User: The target is quinol monooxygenase YgiN from Desulfobulbaceae.

Target sequence: MLLSLITIYPFPGDESKIIDVLDSMQGVVTTKADCQGCFLTVEAITGRSICYMERWRTREALDRHLRSPLYRQILEVIELSRGQPTFEFLEVKELGGLSLVEQARVLNPVTENSTKET

Starting nanobody, numbered sequentially: QVQLVETGGGLVQAGGSLRLSCATSGFTVSKAWSGWYRQAPGKERELVASITRRGGIEYADSVKGRFTISRDNAKNTISLEMNSLKPDDTAVYYCNIWTLGDPFSNNWGQGTQVTVSS

Structure prediction before any mutation:
Amino acid sequence: MLLSLITIYPFPGDESKIIDVLDSMQGVVTTKADCQGCFLTVEAITGRSICYMERWRTREALDRHLRSPLYRQILEVIELSRGQPTFEFLEVKELGGLSLVEQARVLNPVTENSTKET
Amino acid sequence: QVQLVETGGGLVQAGGSLRLSCATSGFTVSKAWSGWYRQAPGKERELVASITRRGGIEYADSVKGRFTISRDNAKNTISLEMNSLKPDDTAVYYCNIWTLGDPFSNNWGQGTQVTVSS
Repeated sequence: MLLSLITIYPFPGDESKIIDVLDSMQGVVTTKADCQGCFLTVEAITGRSICYMERWRTREALDRHLRSPLYRQILEVIELSRGQPTFEFLEVKELGGLSLVEQARVLNPVTENSTKET
Repeated sequence: QVQLVETGGGLVQAGGSLRLSCATSGFTVSKAWSGWYRQAPGKERELVASITRRGGIEYADSVKGRFTISRDNAKNTISLEMNSLKPDDTAVYYCNIWTLGDPFSNNWGQGTQVTVSS
């Protein structure tokens, strides 16, 4: 799975414009067959940054999207950033959901006690 | 194809009123992000009023209570009613409208001069 993360630092007063426009654009991105989701978040404490995230099933789908006319429009919104926006593209392996937490919390008390005593 | 024309600028005495209008053609304003920006000489362009696609309205603190933004879907226009004008309101005022879907387009008017004399 491919992750696209973009962080934008709006000029004061531009926050609602960027959110409104990106939310509409991400509504189109999510209709693409290989898009596994889009997320638009605002930093909770200061509100000084907006993070736009896309999940893609394949590298080929991500690359097609990056070349698309729609992505050119997404870049226009990102250029509204006061500071230099950050771009991160990650290849990630899904490890699991809640079951990962449950498995990690189930320890063999005999095994753990032996480790501590030796 | 897509055109924005600002009207209603001019010279006015402090305490006076002006009404700016942005006539649009080639798209429908009812579901677009719309805003008025201003730029004084030697200053950065600032957003003074906006309407989101869902009808949310925001104002810059410097104009709150004095300016009113409105959208007229029948006339396909965005307006800015400016009351209690101050010399500090002197600027070129720009209409900005971002169409949201089929196609996405960022559209700017040519600007209209507002001059407030003391």

All structures and binding outcomes here are computed predictions, not measurements.

The first trial is T52N+E58Q. In the binder's CDR2, T52 packs against target D20 and E58 hydrogen-bonds to target S16. Should I prioritize this variant?

Reply: No, predicted binding falls, so the start remains the reference, the design to beat. No reliable pose emerges, and either mutation could be responsible.

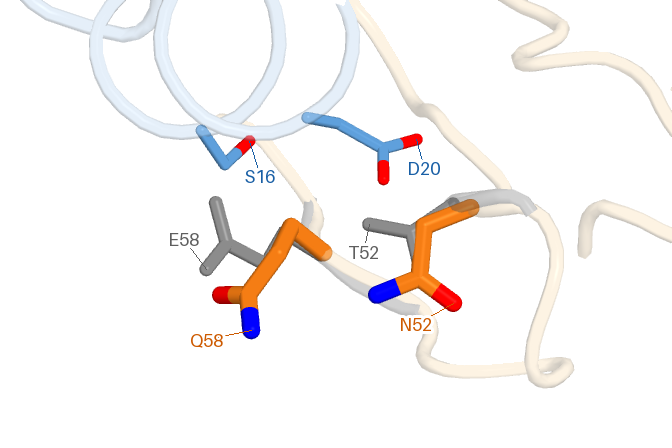
T52N+E58Q overlaid on the reference pose near target S16 and D20, with old side chains gray, new ones orange and target residues blue. In every panel, a dashed line is a polar contact in that particular model; only those that persist from model to model count as bonds in the text.

User: Evaluate E58N alone, replacing that same partner of target S16.

Reply: Predicted affinity decreases, and the placement is uncertain. Asparagine is shorter and uncharged, so it may serve S16 less well in this setting.

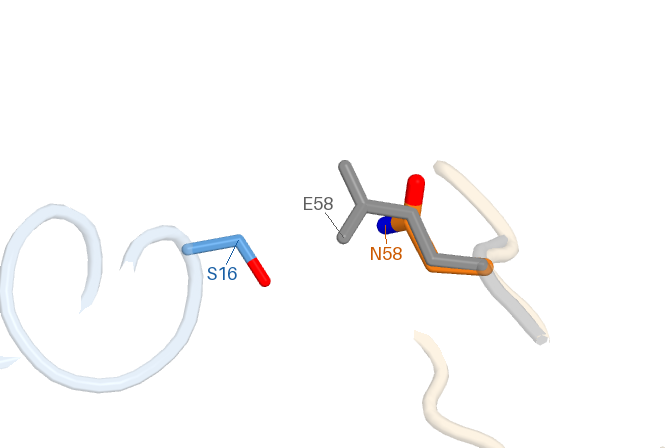
E58N overlaid on the reference pose beside target S16.

User: Binder S50 grazes target S16. In CDR3, N96 hydrogen-bonds to target K17, and W98 packs on K17, V21, M25, E76 and V77. Should I expect S50F+N96R+W98I to change binding?

Reply: Yes, for the worse in the prediction, with no dependable pose. Arginine may repel target K17, though the other mutations could matter too.

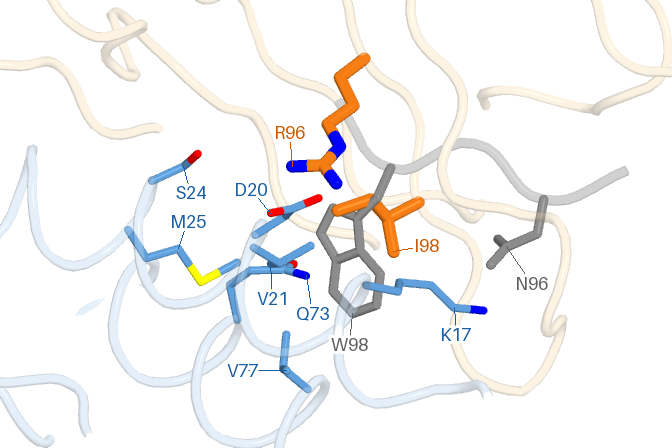
N96R and W98I with target K17, V21, M25 and V77.

User: Binder L100 packs on target V21 and S24, N106 brushes Q73 and E76, and E58 bonds to S16. How does E58N+L100I+N106H affect the bound state?

Reply: The modelled complex is destabilised and its geometry unclear. E58N already hurts alone, so this says little about its companions.

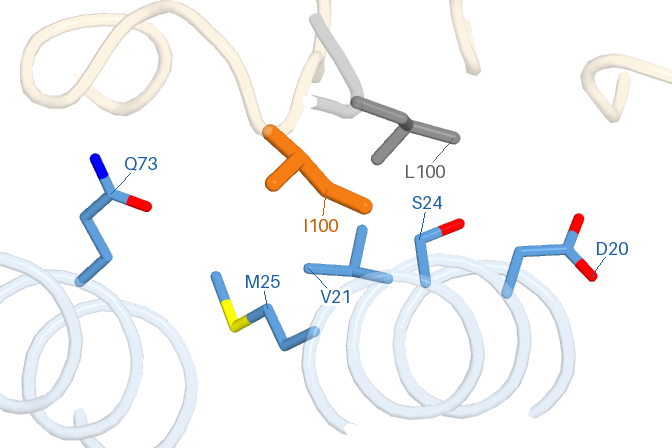
L100I near target V21, S24 and M25.

User: What affinity change is expected for T52N+R54K+W98Q? Binder T52 meets target D20, W98 covers the patch around V21, and R54 has no lasting contact.

Reply: A predicted decrease, without a settled pose. Polar glutamine plausibly suits the greasy patch poorly, but it is not tested separately.

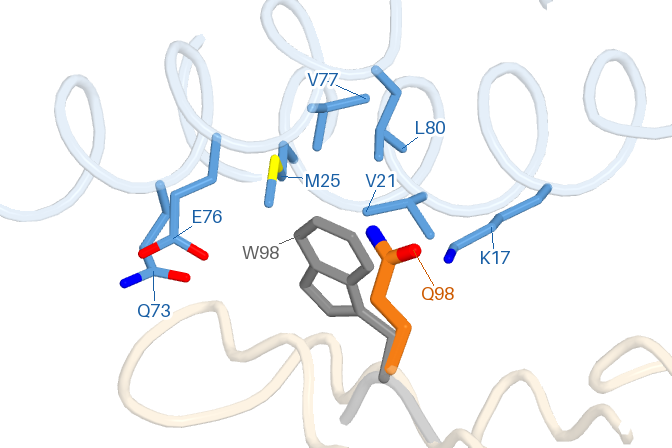
W98Q overlaid on the reference pose near target V21, M25 and V77.

User: Should I prioritize R53M+E58D+W98K? Besides E58 and W98, it replaces binder R53, which forms a salt bridge with target D23, a hydrogen bond to S24 and a backbone bond to D20.

Reply: No, computed binding falls and the docking is unreliable. Methionine cannot form the salt bridge, and lysine brings positive charge near target K17; either might contribute.

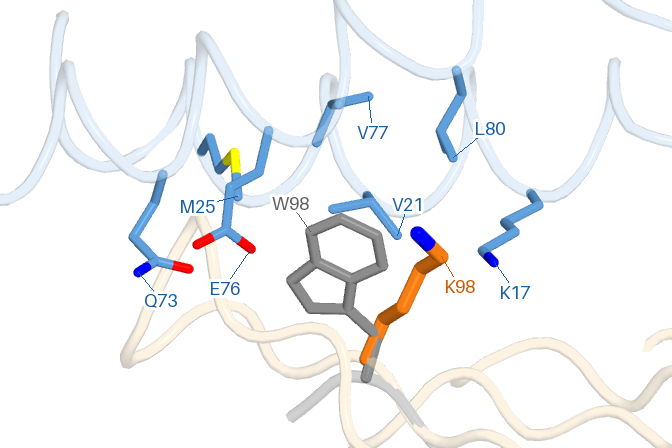
W98K overlaid on the reference pose near target K17, V21 and M25.

User: Evaluate T52N+R53E+F104E. Binder T52 and R53 face target D20, while F104 rests on S24, M25, V28, L70 and Q73.

Reply: Predicted affinity decreases, with no trustworthy pose. Glutamates facing acidic D20 and D23 and a largely nonpolar patch are plausible liabilities.

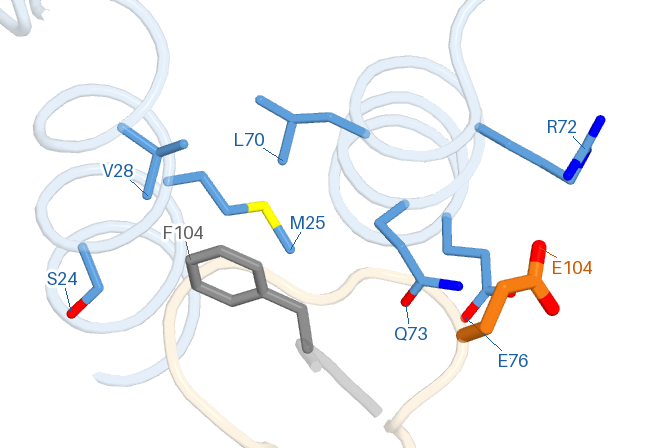
F104E overlaid on the reference pose near target M25, V28 and L70.

User: Should I expect R54K+W98L+L100F to leave binding intact? Binder R54 makes no stable contact, while W98 and L100 share target V21.

Reply: It changes predicted binding for the better and becomes the reference. K54 forms a salt bridge with target D23, L98 packs on K17 and V21, and F100 on S24 and M25. Binder G101 gains a backbone hydrogen bond to Q73, and F104 trades S24, V28 and L70 for E76 and V77. Moving the aromatic bulk may let CDR3 settle better, though no mutation is isolated.

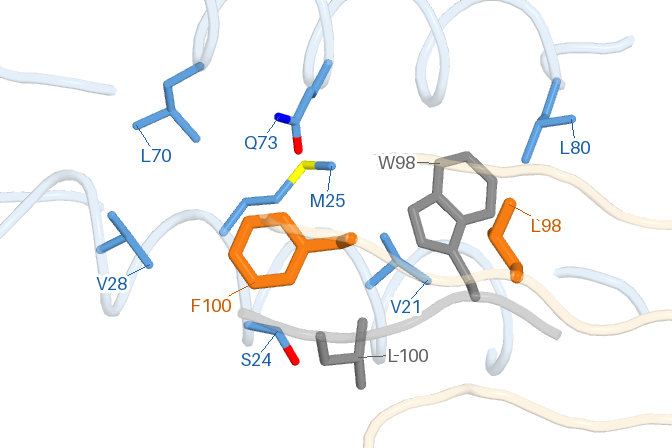
W98L and L100F with target V21, S24, M25 and Q73.

User: How would you characterise the impact of S50A+P103S? Binder S50 only skims target S16, and P103 has no persistent contact.

Reply: The bound state is predicted to be stabilised, making this the reference. A50 has no regular partner, and S103 grazes target Q73. Framework L47 gains packing on target G13, while R53 loses packing on S24. Removing proline may relax the loop, but the contacts offer no clear explanation.

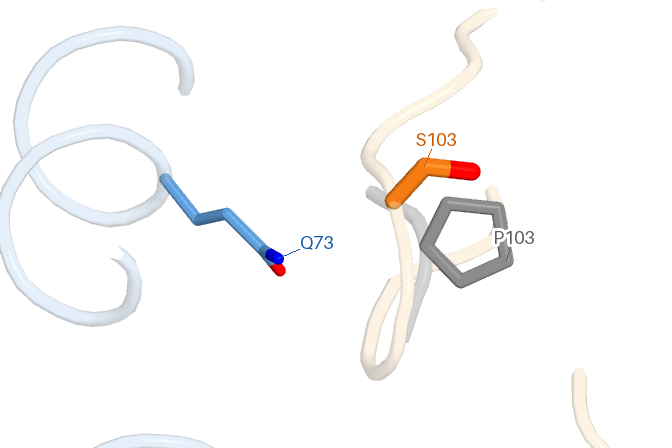
P103S beside target Q73.

User: What affinity change is expected for T52R, where the binder's threonine packs on target D20?

Reply: A predicted increase, and it is carried forward. R52 packs on both S16 and D20, although binder F100 loses M25. Longer reach and positive charge probably suit this acidic stretch of helix.

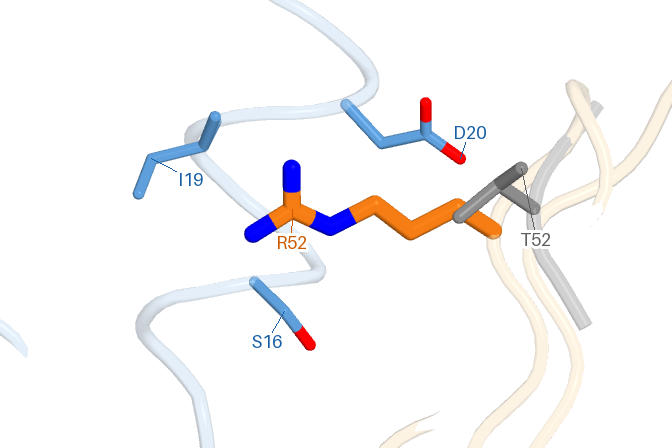
T52R with target S16, I19 and D20.

User: Binder F100 now packs on target D20, V21 and S24, and S103 lightly touches Q73. Should I prioritize F100R+S103W?

Reply: No, predicted binding falls sharply and no convincing pose remains. Losing the ring's packing or crowding the loop with tryptophan could each explain it.

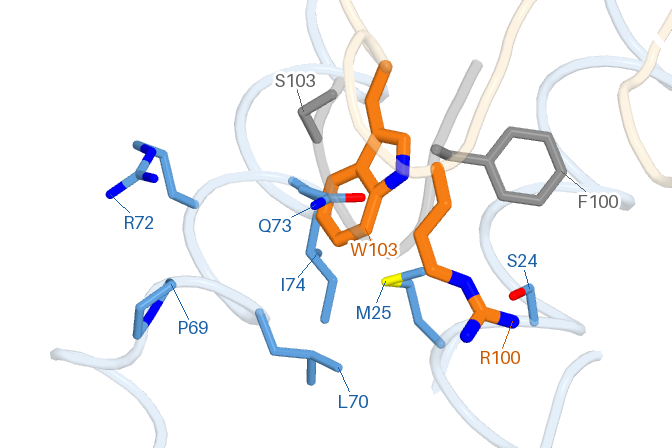
F100R+S103W overlaid on the reference pose near target S24, M25 and Q73.

User: Evaluate G56S+N106D. Binder G56 has no consistent contact, and N106 now brushes target K17 and L80.

Reply: There is no discernible effect on predicted affinity, so the reference stands. S56 finds no partner. D106 forms a salt bridge with target K17, but hydrogen bonds from binder Y37 to K17 and R53 to S24 disappear, perhaps cancelling the gain.

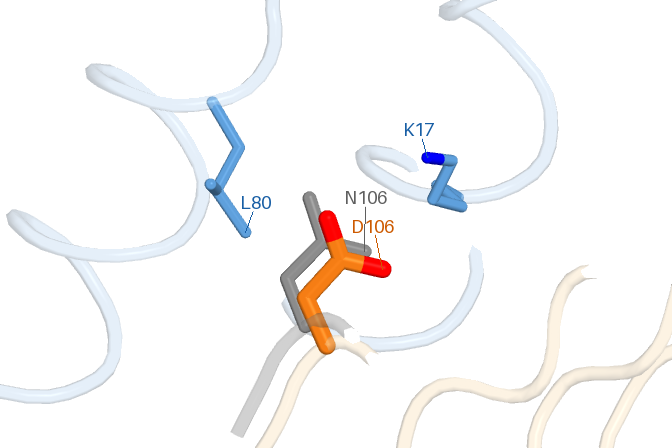
N106D with target K17 and L80.

User: Should I expect R52I+S103D+N106D to change binding? Binder R52 packs on target S16 and D20, S103 skims Q73, and N106 skims K17 and L80.

Reply: Yes, the prediction worsens. I52 keeps only D20, D103 still grazes Q73, D106 pairs with K17, and R53 loses its bond to S24. Given the earlier gain from T52R, removing that arginine is the likeliest cause.

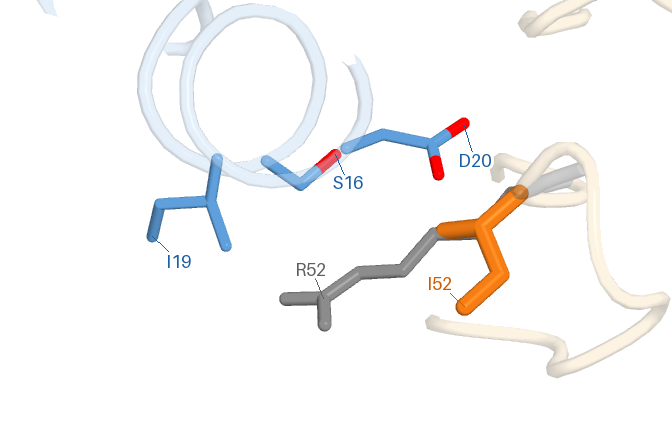
R52I with target S16, I19 and D20.

User: How does W33Q+L98A+G101R affect the bound state? In CDR1, W33 hydrogen-bonds to target S16 and packs on K17 and D20. Binder L98 packs on K17 and V21, and G101's backbone bonds to Q73.

Reply: The modelled complex is greatly destabilised, with no credible pose. Smaller side chains probably strip the packing around target K17, and arginine may distort the loop at the glycine. Their shares cannot be separated.

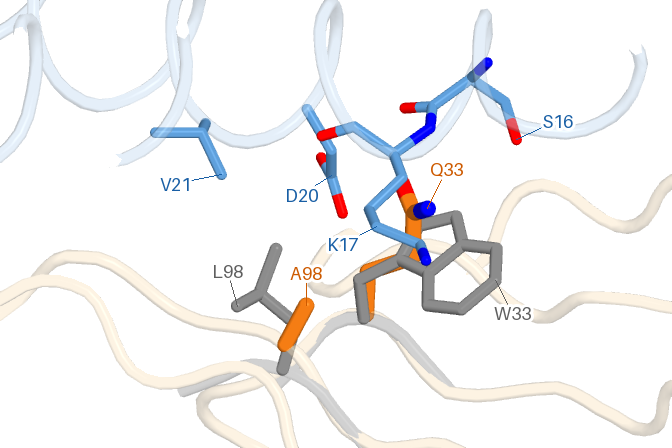
W33Q and L98A overlaid on the reference pose near target S16, K17, D20 and V21.

User: What affinity change is expected for E58N+T99I+N106D? Binder E58 bonds to target S16, T99 has no sustained contact, and N106 just reaches K17 and L80.

Reply: A predicted increase, giving a new reference. N58 keeps the S16 bond, I99 has no steady partner, and D106 packs on L80. Framework E44 gains a salt bridge with target R82 and F104 reaches L80, while L98 loses V21. E58N hurts the starting design and N106D brings no gain in its earlier combinations, so context seems to matter; T99I might shape the loop indirectly.

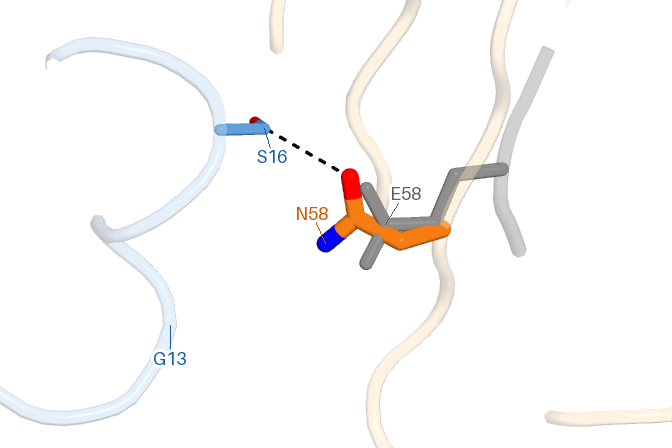
E58N with target G13 and S16.

User: Should I prioritize N96Q, where the binder's asparagine hydrogen-bonds to target K17?

Reply: No, predicted binding falls steeply, and the reference is kept. Q96 still bonds to K17, but binder N58 loses its bond to S16. The longer side chain may nudge the binder out of position, though the contacts hardly explain so large a drop.

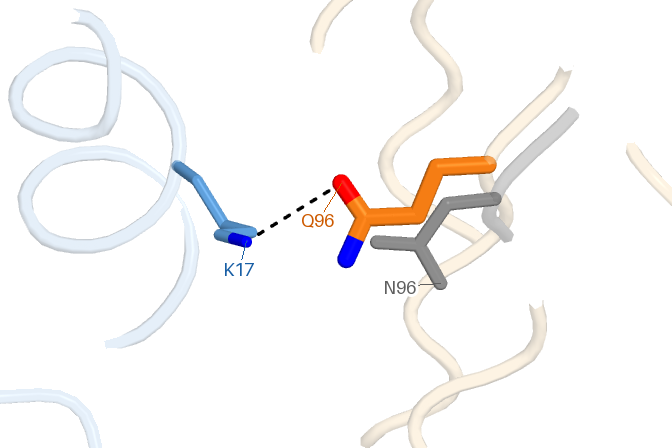
N96Q beside target K17.

User: Which design is best overall, and what does this target want?

Reply: The best carries S50A+T52R+R54K+E58N+W98L+T99I+L100F+P103S+N106D. It is predicted to bind far better than the start, with a confidently modelled interface.

Final sequence: QVQLVETGGGLVQAGGSLRLSCATSGFTVSKAWSGWYRQAPGKERELVAAIRRKGGINYADSVKGRFTISRDNAKNTISLEMNSLKPDDTAVYYCNILIFGDSFSDNWGQGTQVTVSS

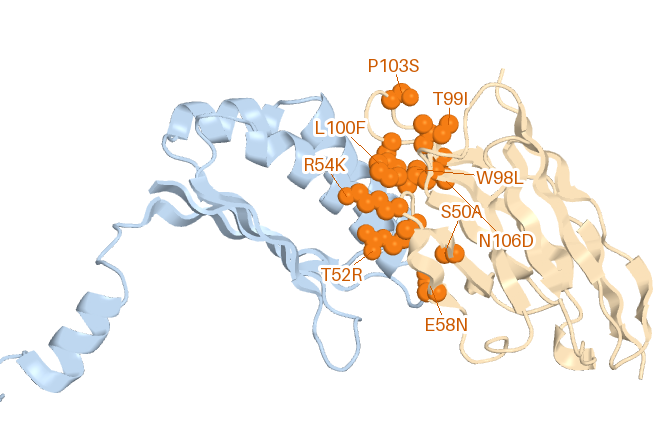
The final complex, with the target pale blue, the binder pale orange and side chains that differ from the start as orange spheres.

The predictions favor positive charge in CDR2 facing target D20 and D23. In this design R52 forms salt bridges with both, K54 pairs with D23, and R53's backbone bonds to D20.

Around target K17, they favor packing from binder W33 and L98, with hydrogen bonds from Y37 and the short amide of N96. Nearby, W33 and N58 bond to target S16.

In CDR3, they favor aromatic rings: F100 against target D20, V21 and S24, and F104 against Q73, E76, V77 and L80, with G101's backbone bonding to Q73. Framework E44 and L47 extend the interface to target R82 and G13.

The clearest thing to avoid is lengthening binder N96. On evidence from combined mutations, the predictions also disfavor uncharged replacements for R52, losing R53, shrinking W33 and L98, and putting charge at binder positions 98, 100 or 104.